Designing a minibinder against a Kribbella lectin-domain protein

The target is a ricin B lectin domain-containing protein from Kribbella, possibly just one domain of it. Its binding site is made mostly of loops, with a few strand residues, and mixes charged, polar and hydrophobic side chains.

Target sequence: MPAAADPPERPIILNLVNQHSGLCLTATDASQSFAVLQLPCNGSYAQKWQSEWLWPYMMDLQHGRCLTALPGTSALQTTECSWKRPGQPRDPKQDWAYDGGSAPTKFANGGLCLGVLPGNSWARRLDCNTGPAVTWYR

Starting design, an 80-residue helical minibinder: MVEKILELLDEVEKSNDKKEIIKLLKEVYKLADKEFRGDDDLPAIPAMTKGKVDNYINEGGDSHKEIAEFIKDTIKYYTQ

Modelled complex:
């Protein structure tokens, strides 16, 4: 049997700009309970997210934490990335499906999509048919 | 200074003193950030290192031996 397969693609860096607000998906630190926000785009590593197509985690490049859907709620948080644990399966709370390429896209987890309601700062999982608020330039 | 980072990680694995381990891990992050932070696909190394070091300091996540092995493996994966 072959060894654990190398991924066929290199990691990519996403700079996610919300189609509705024009604001950037932003990781926070412990002082904000690792909440995920949309804030004015500033080019910081807290607004840069590493991902891979065959294992589509989304890890912020400032803190090295992964975008995580919290069970039983629409809330999001960054938490320790599960893909780094030997012998552990992928954590479905950190598995975000999206279209390949560079076109604006939705990021889905558990049948819901990454977004921010109009007028709000906090990212959440929303109905994927919400429109521009769940669509991200990258 | 990949060799220096690897030497520090060996010292992390050998230590049983939490204050020493934290000091060593912070230096590992500082060197990884200086060596690998940039506009290429290597910024993952310092980001992943920071994630593990911060979790250790806050008493979550993996042991210091697991963290050292993880950081070594991460460097090898991204610099091959």
């Amino acid at each position: 049997m072959p060894a654990a397969a190398d991924p066929p693609e290199r990691p990519i860096i996403l700079n996610l700009v919300n189609q509705h607000s024009g604001l950037c998906l932003t990781a926070t630190d412990a002082s904000q309970s690792f909440a995920v926000l949309q804030l004015p785009c500033n080019g910081s590593y807290a607004q840069k997210w590493q991902s891979e197509w065959l294992w589509p985690y989304m890890m912020d490049l400032q803190h090295g934490r992964c975008l995580t859907a919290l069970p039983g709620t629409s809330a999001l948080q960054t938490t320790e990335c599960s893909w780094k644990r030997p012998g552990q399966p992928r954590d479905p709370k950190q598995d975000w499906a999206y279209d390949g390429g560079s076109a604006p896209t939705k990021f889905a987890n558990g049948g819901l999509c990454l977004g921010v309601l109009p007028g709000n700062s906090w990212a959440r999982r929303l109905d994927c048919n919400t429109g521009p608020a769940v669509t991200w330039y990258r | 200074m990949v060799e220096k980072i690897l030497e520090l990680l060996d010292e992390v694995e050998k230590s049983n003193d939490k204050k020493e381990i934290i000091k060593l891990l912070k230096e590992v992050y500082k060197l990884a950030d200086k060596e690998f932070r940039g506009d290429d696909d290597l910024p993952a190394i310092p980001a992943m290192t920071k994630g593990k070091v911060d979790n250790y300091i806050n008493e979550g996540g993996d042991s210091h031996k697991e963290i050292a092995e993880f950081i070594k493996d991460t460097i090898k994966y991204y610099t091959q």

The binder faces the site mainly through helix 3, which lies against target M59, L61, H63 and W83, with further contacts from its loops and helix 4. Every structure and binding outcome here is computed, and none comes from a measurement. Each mutant is made from, and compared with, the best design so far, called the parent. Edits always refer to binder residues.

1. Problem: What does G51V+N55D, in helix 3, do to the interface? Solution: It is predicted to impair binding severely, leaving no reliable pose. In the parent, binder G51 just brushes target H63 and G64, and binder N55 lies near target R65 and E80. Valine may crowd a close approach, and aspartate may repel the glutamate.

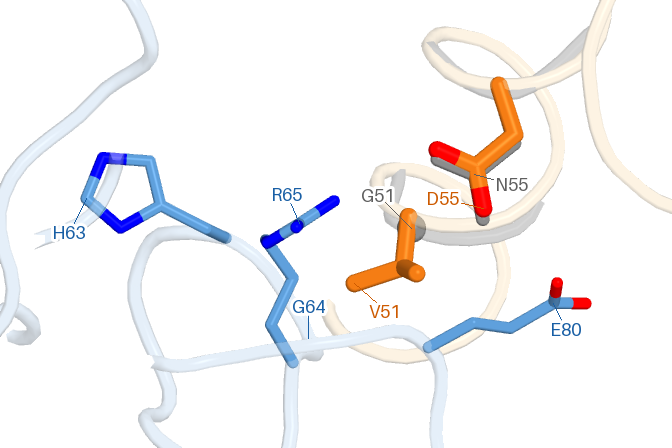
G51V+N55D is overlaid on the parent's pose, with old side chains gray, new ones orange, and target H63, G64, R65 and E80 blue. Only one of the repeated predictions is pictured each time, with dashes for its possible hydrogen bonds; the text goes by what most predictions agree on, which may be fewer bonds.

2. Problem: How does R37Y+K50L+Y78F fare? Solution: The calculation strongly disfavors it and cannot place the binder with confidence. Binder loop residue R37 had rested on target Y45 and hydrogen-bonded to the target L61 backbone, while binder K50, in helix 3, met target Q62 and H63. In helix 4, binder Y78 touched target P11 and hydrogen-bonded to target Q50. Losing either hydrogen bond could contribute.

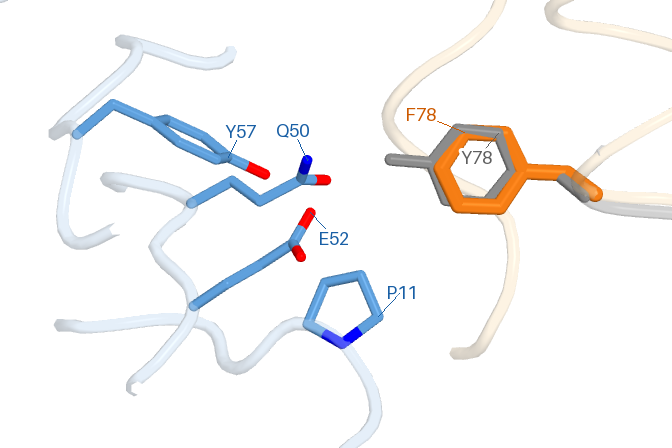
Y78F is overlaid on the parent's pose near target P11, Q50, E52 and Y57.

3. Problem: What follows from A44E+K52Y+N55L, all in helix 3? Solution: The modelled interface deteriorates sharply, and no dependable pose remains. Binder A44 had only grazed target Q50, M59 and L61, so glutamate may push a charge into a small, partly hydrophobic space. Tyrosine cannot keep binder K52's salt bridge to target E80, and N55L removes a polar group nearby.

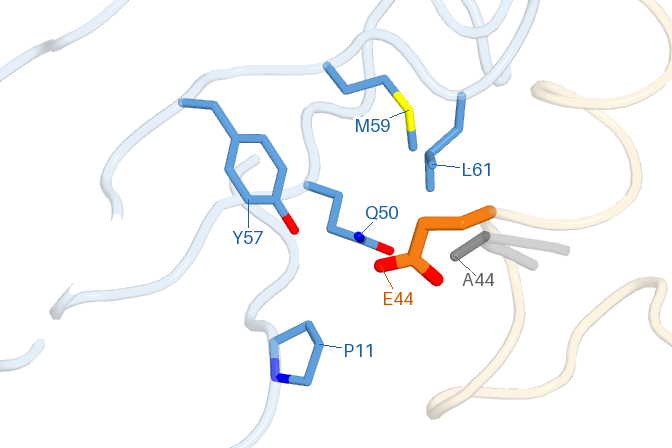
A44E is overlaid on the parent's pose near target Q50, M59 and L61.

4. Problem: What is the effect of K50R+Y78F? Solution: Although both edits are conservative, the pair is predicted to be very damaging, with no trustworthy pose. Arginine keeps the charge beside target Q62 and H63, whereas phenylalanine lacks the hydroxyl for bonding to target Q50. Y78F also appears in mutant 2, making it a suspect, but neither mutant isolates it.

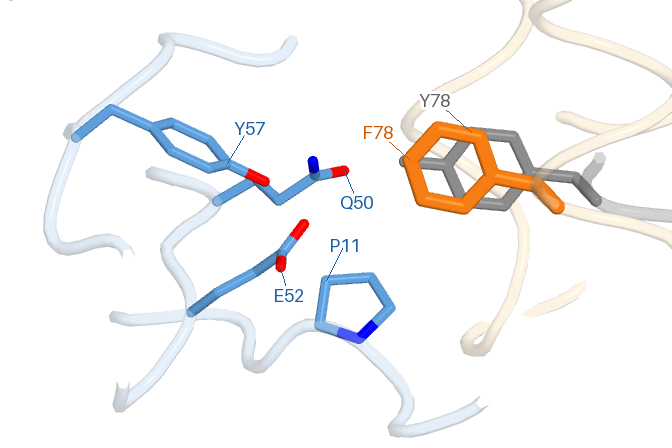
Y78F is shown with target P11, Q50, E52 and Y57.

5. Problem: How does K52R+D62F compare with the parent? Solution: It is heavily disfavored by the calculation, and its placement is uncertain. Target E80 had formed a salt bridge with binder K52 while lying near the like charge of binder loop residue D62. Arginine could keep the attraction and phenylalanine removes the repulsion, so these contacts do not explain the result.

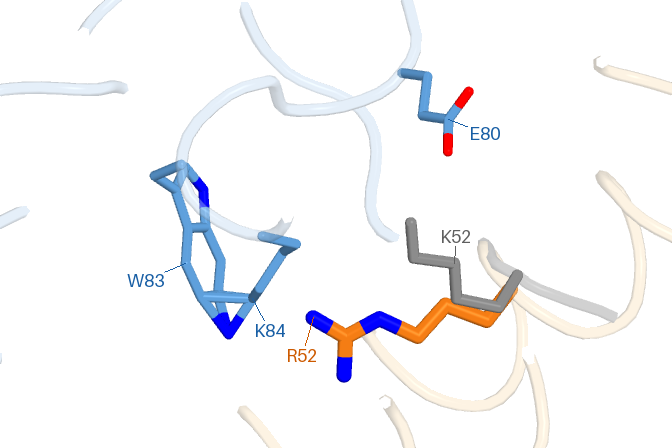
K52R is overlaid on the parent's pose near target E80, W83 and K84.

6. Problem: What happens with R37H+N55Y+Y77L? Solution: Predicted binding falls steeply, and no clear pose emerges. Histidine may be too short to reproduce binder R37's bond to the target L61 backbone. N55Y adds bulk near target R65 and E80, and Y77L removes a helix 4 ring that leaned on target P7. Any of these could matter.

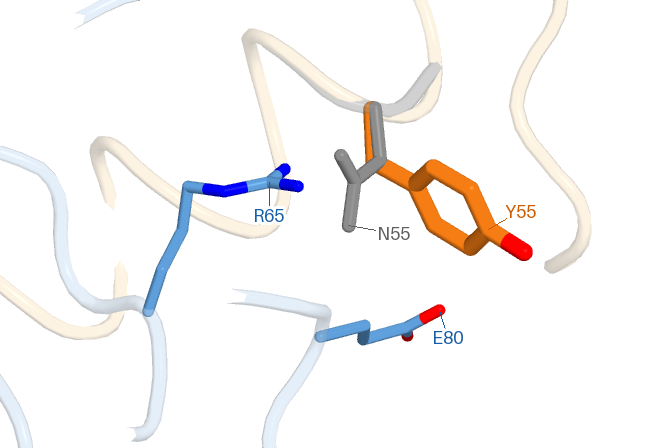
N55Y is overlaid on the parent's pose near target R65 and E80.

7. Problem: What does D41Y+P43A, early in helix 3, do? Solution: It is predicted to improve binding greatly, and this mutant becomes the parent. Binder position 41 trades a salt bridge with target R10 for packing against it, plausibly because an aromatic ring suits arginine's flat, charged end. Binder position 43 shifts its contact from target L61 to target Y45. Binder D40 also gains a salt bridge to target K48, and binder R37 a hydrogen bond to the target Q62 backbone. Neither edit can be credited alone.

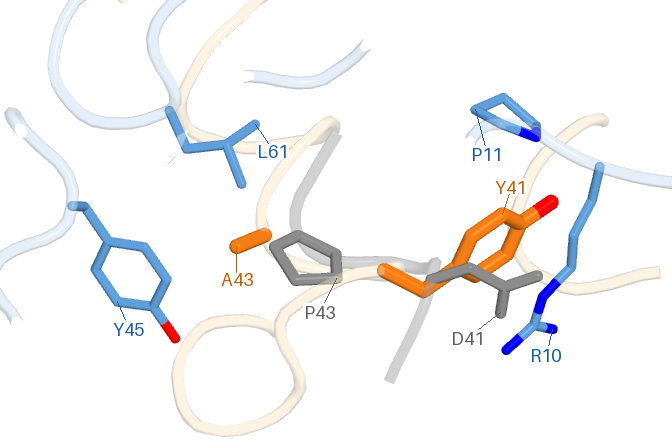
D41Y+P43A is shown with target R10, P11, Y45 and L61.

8. Problem: How do the loop edits D39Y+D62W fare? Solution: They are predicted to be tolerated, with little net change, and the parent stays. Binder position 39 only skims target Y45 either way. Binder W62 lies against target R85, replacing an aspartate close to target E80, and binder E66 gains a salt bridge to that arginine. Contacts around target Y45 also rearrange, but none of this yields a clear advantage.

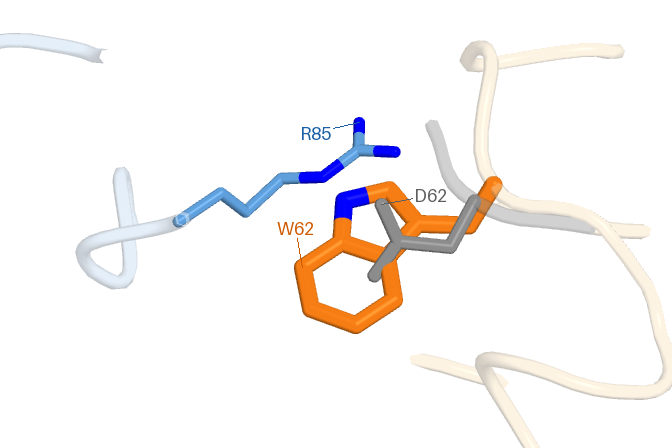
D62W is shown near target R85, with the parent overlaid on the mutant's pose.

9. Problem: What comes of A47T+N55W+G61D? Solution: The modelled interface deteriorates badly, leaving no credible pose. Binder A47, in helix 3, had sat against target L61, where a branched side chain may not fit. Tryptophan replaces binder N55, which hydrogen-bonds to target E80 in this parent, and the loop edit G61D puts another negative charge near that glutamate.

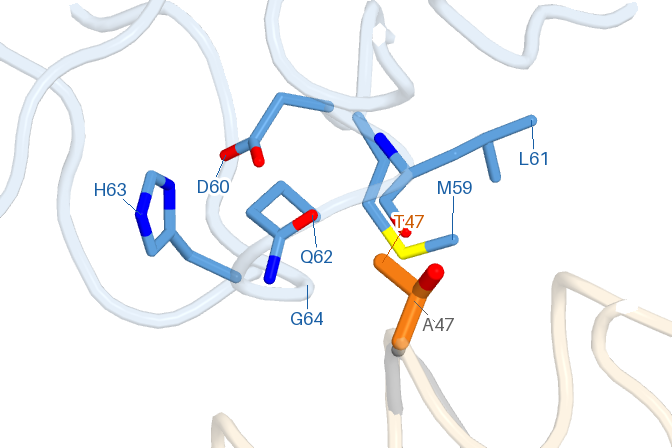
A47T is overlaid on the parent's pose near target M59, L61, H63 and G64.

10. Problem: How does the design respond to A47Y+M48L? Solution: The calculation strongly disfavors it, and the binder adopts a different pose. Binder A47 had met target L61, and binder M48 target M59 and W83. Now the tyrosine contacts target L70 and P71, and the leucine target Q77. The move suggests that the original site cannot accommodate this reshaped helix face.

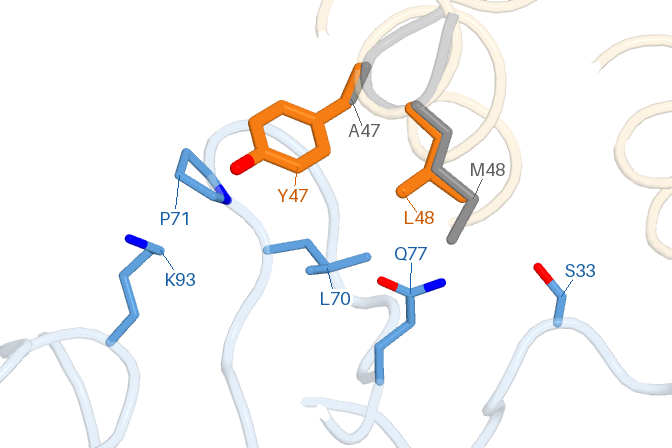
A47Y+M48L is shown near target L70, P71 and Q77, with the parent overlaid on the mutant's pose.

11. Problem: What is expected of R37K+A47V+D62S? Solution: It is predicted to be highly damaging, with no settled placement. Lysine may fail to match binder R37's hydrogen bonds to the backbone of target L61 and Q62, while valine may crowd target L61. D62S removes a like charge near target E80 and seems a less likely cause.

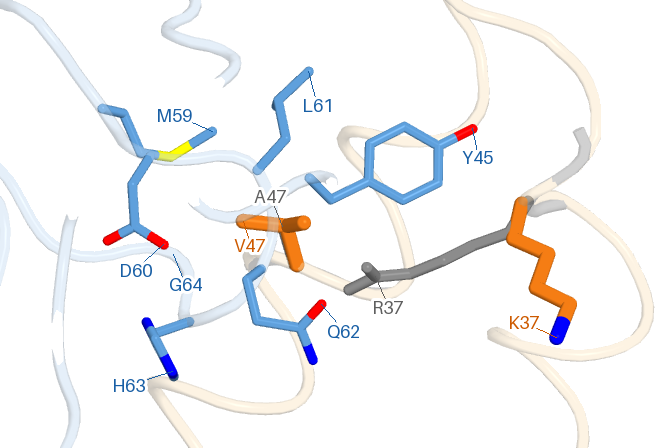
R37K+A47V is overlaid on the parent's pose near target Y45, L61 and Q62.

12. Problem: Where does R37L+K50M+N55Q leave the design? Solution: Predicted binding is much poorer, and the pose is unresolved. Leucine has no side-chain donors to replace binder R37's bonds to the target backbone. The other edits alter contacts with target H63 and E80, respectively. Every mutant that replaces binder R37 fares badly, though always with other edits present.

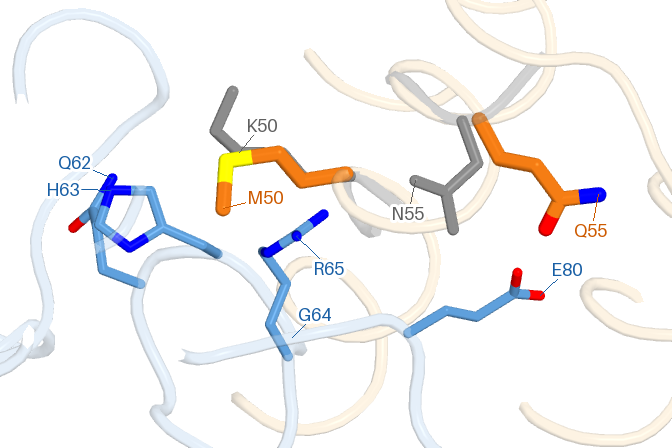
K50M+N55Q is overlaid on the parent's pose near target H63, R65 and E80.

13. Problem: What does V2E+D40I+K50F do? Solution: It is predicted to be advantageous and becomes the parent. Binder D40, in helix 3, had a hydrogen bond to target Y45 and a salt bridge to target K48. Isoleucine instead nestles among target I13, Y45, K48 and L61, suggesting that this patch suits a hydrophobic group. Binder F50 keeps the contact with target H63, and position 2, in helix 1, makes no lasting contact before or after. Binder R37 loses its bond to target Q62, and binder N55 loosens from target E80. D40I is a plausible source of the gain but is not tested alone.

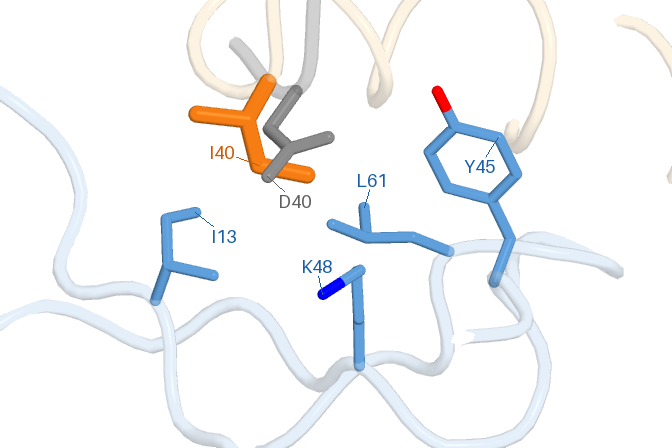
D40I is shown with target I13, Y45, K48 and L61.

14. Problem: How does N55Q+D62S+Y77F compare with the parent? Solution: It is predicted to impair binding drastically, giving no reliable pose. Binder N55 had only light contact with target R65 and E80, as had binder Y77 with target M1, P2 and E52. D62S should ease repulsion from target E80. The contacts offer no good explanation.

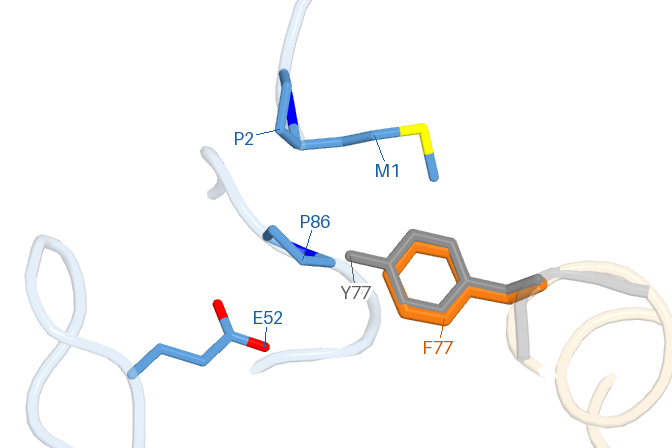
Y77F is overlaid on the parent's pose near target M1, P2, E52 and P86.

15. Problem: What results from M48S+F50Y? Solution: The modelled interface deteriorates greatly, and the binder's position becomes uncertain. Serine is probably too small and polar to replace binder M48 against target M59 and W83. F50Y adds a hydroxyl to the ring beside target H63, with an effect that cannot be separated.

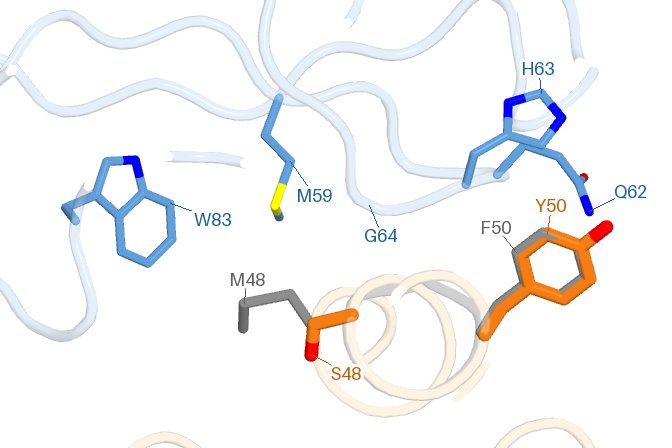
M48S+F50Y is overlaid on the parent's pose near target M59, H63 and W83.

16. Problem: How does I40P+A47Q+M48Y fare? Solution: It is strongly disfavored by the calculation, which finds no convincing pose. Proline may lose binder I40's hydrophobic contacts. Binder A47 had touched target L61 and shared a backbone hydrogen bond with target G64, a close approach that glutamine could obstruct. Tyrosine may fit target M59 and W83 less well than flexible methionine.

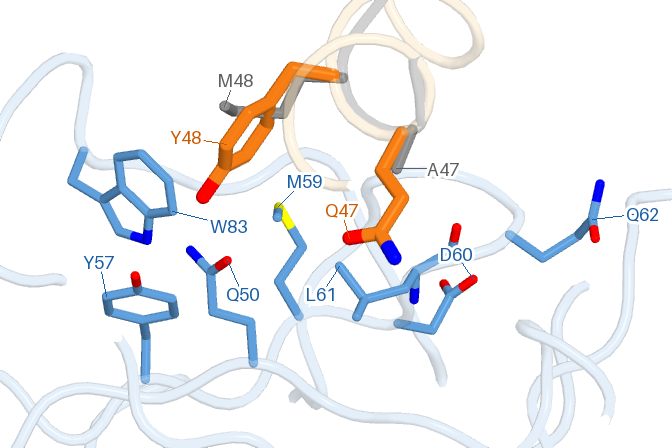
A47Q+M48Y is overlaid on the parent's pose near target M59, L61 and W83.

The best design overall is mutant 13, which carries V2E+D40I+D41Y+P43A+K50F relative to the start. It is predicted to bind far better than the starting design, and its interface is modelled with confidence.

Final sequence: MEEKILELLDEVEKSNDKKEIIKLLKEVYKLADKEFRGDIYLAAIPAMTFGKVDNYINEGGDSHKEIAEFIKDTIKYYTQ

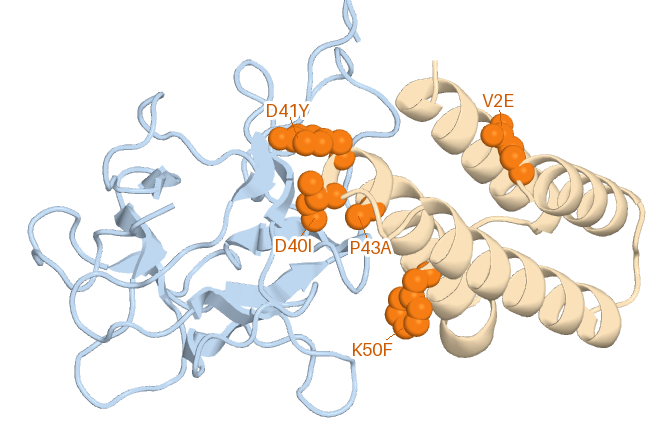
The final complex is shown with the target pale blue, the binder pale orange, and side chains that differ from the start as orange spheres.

The predictions favor a binder whose helix 3 presents a close-fitting, largely hydrophobic face. Aliphatic I40 covers target I13, Y45, K48 and L61, and flexible M48 meets target M59 and W83. Aromatic rings suit binder position 41, against target R10, P11 and I13, and position 50, against target H63. Small residues lie between them: binder A43 touches target Y45, while binder A47 and G51 form backbone hydrogen bonds with target G64 and H63, respectively. Around this face, the favored design keeps polar links from binder R37 to target Y45 and L61, from binder K52 to target E80, and from binder Y78 to target Q50.

The predictions disfavor mutants that enlarge binder A44, A47 or G51, or replace binder R37, M48, K52, N55, Y77 or Y78, even with similar side chains. Because every mutant combines edits, these are patterns to avoid rather than proven effects of single positions.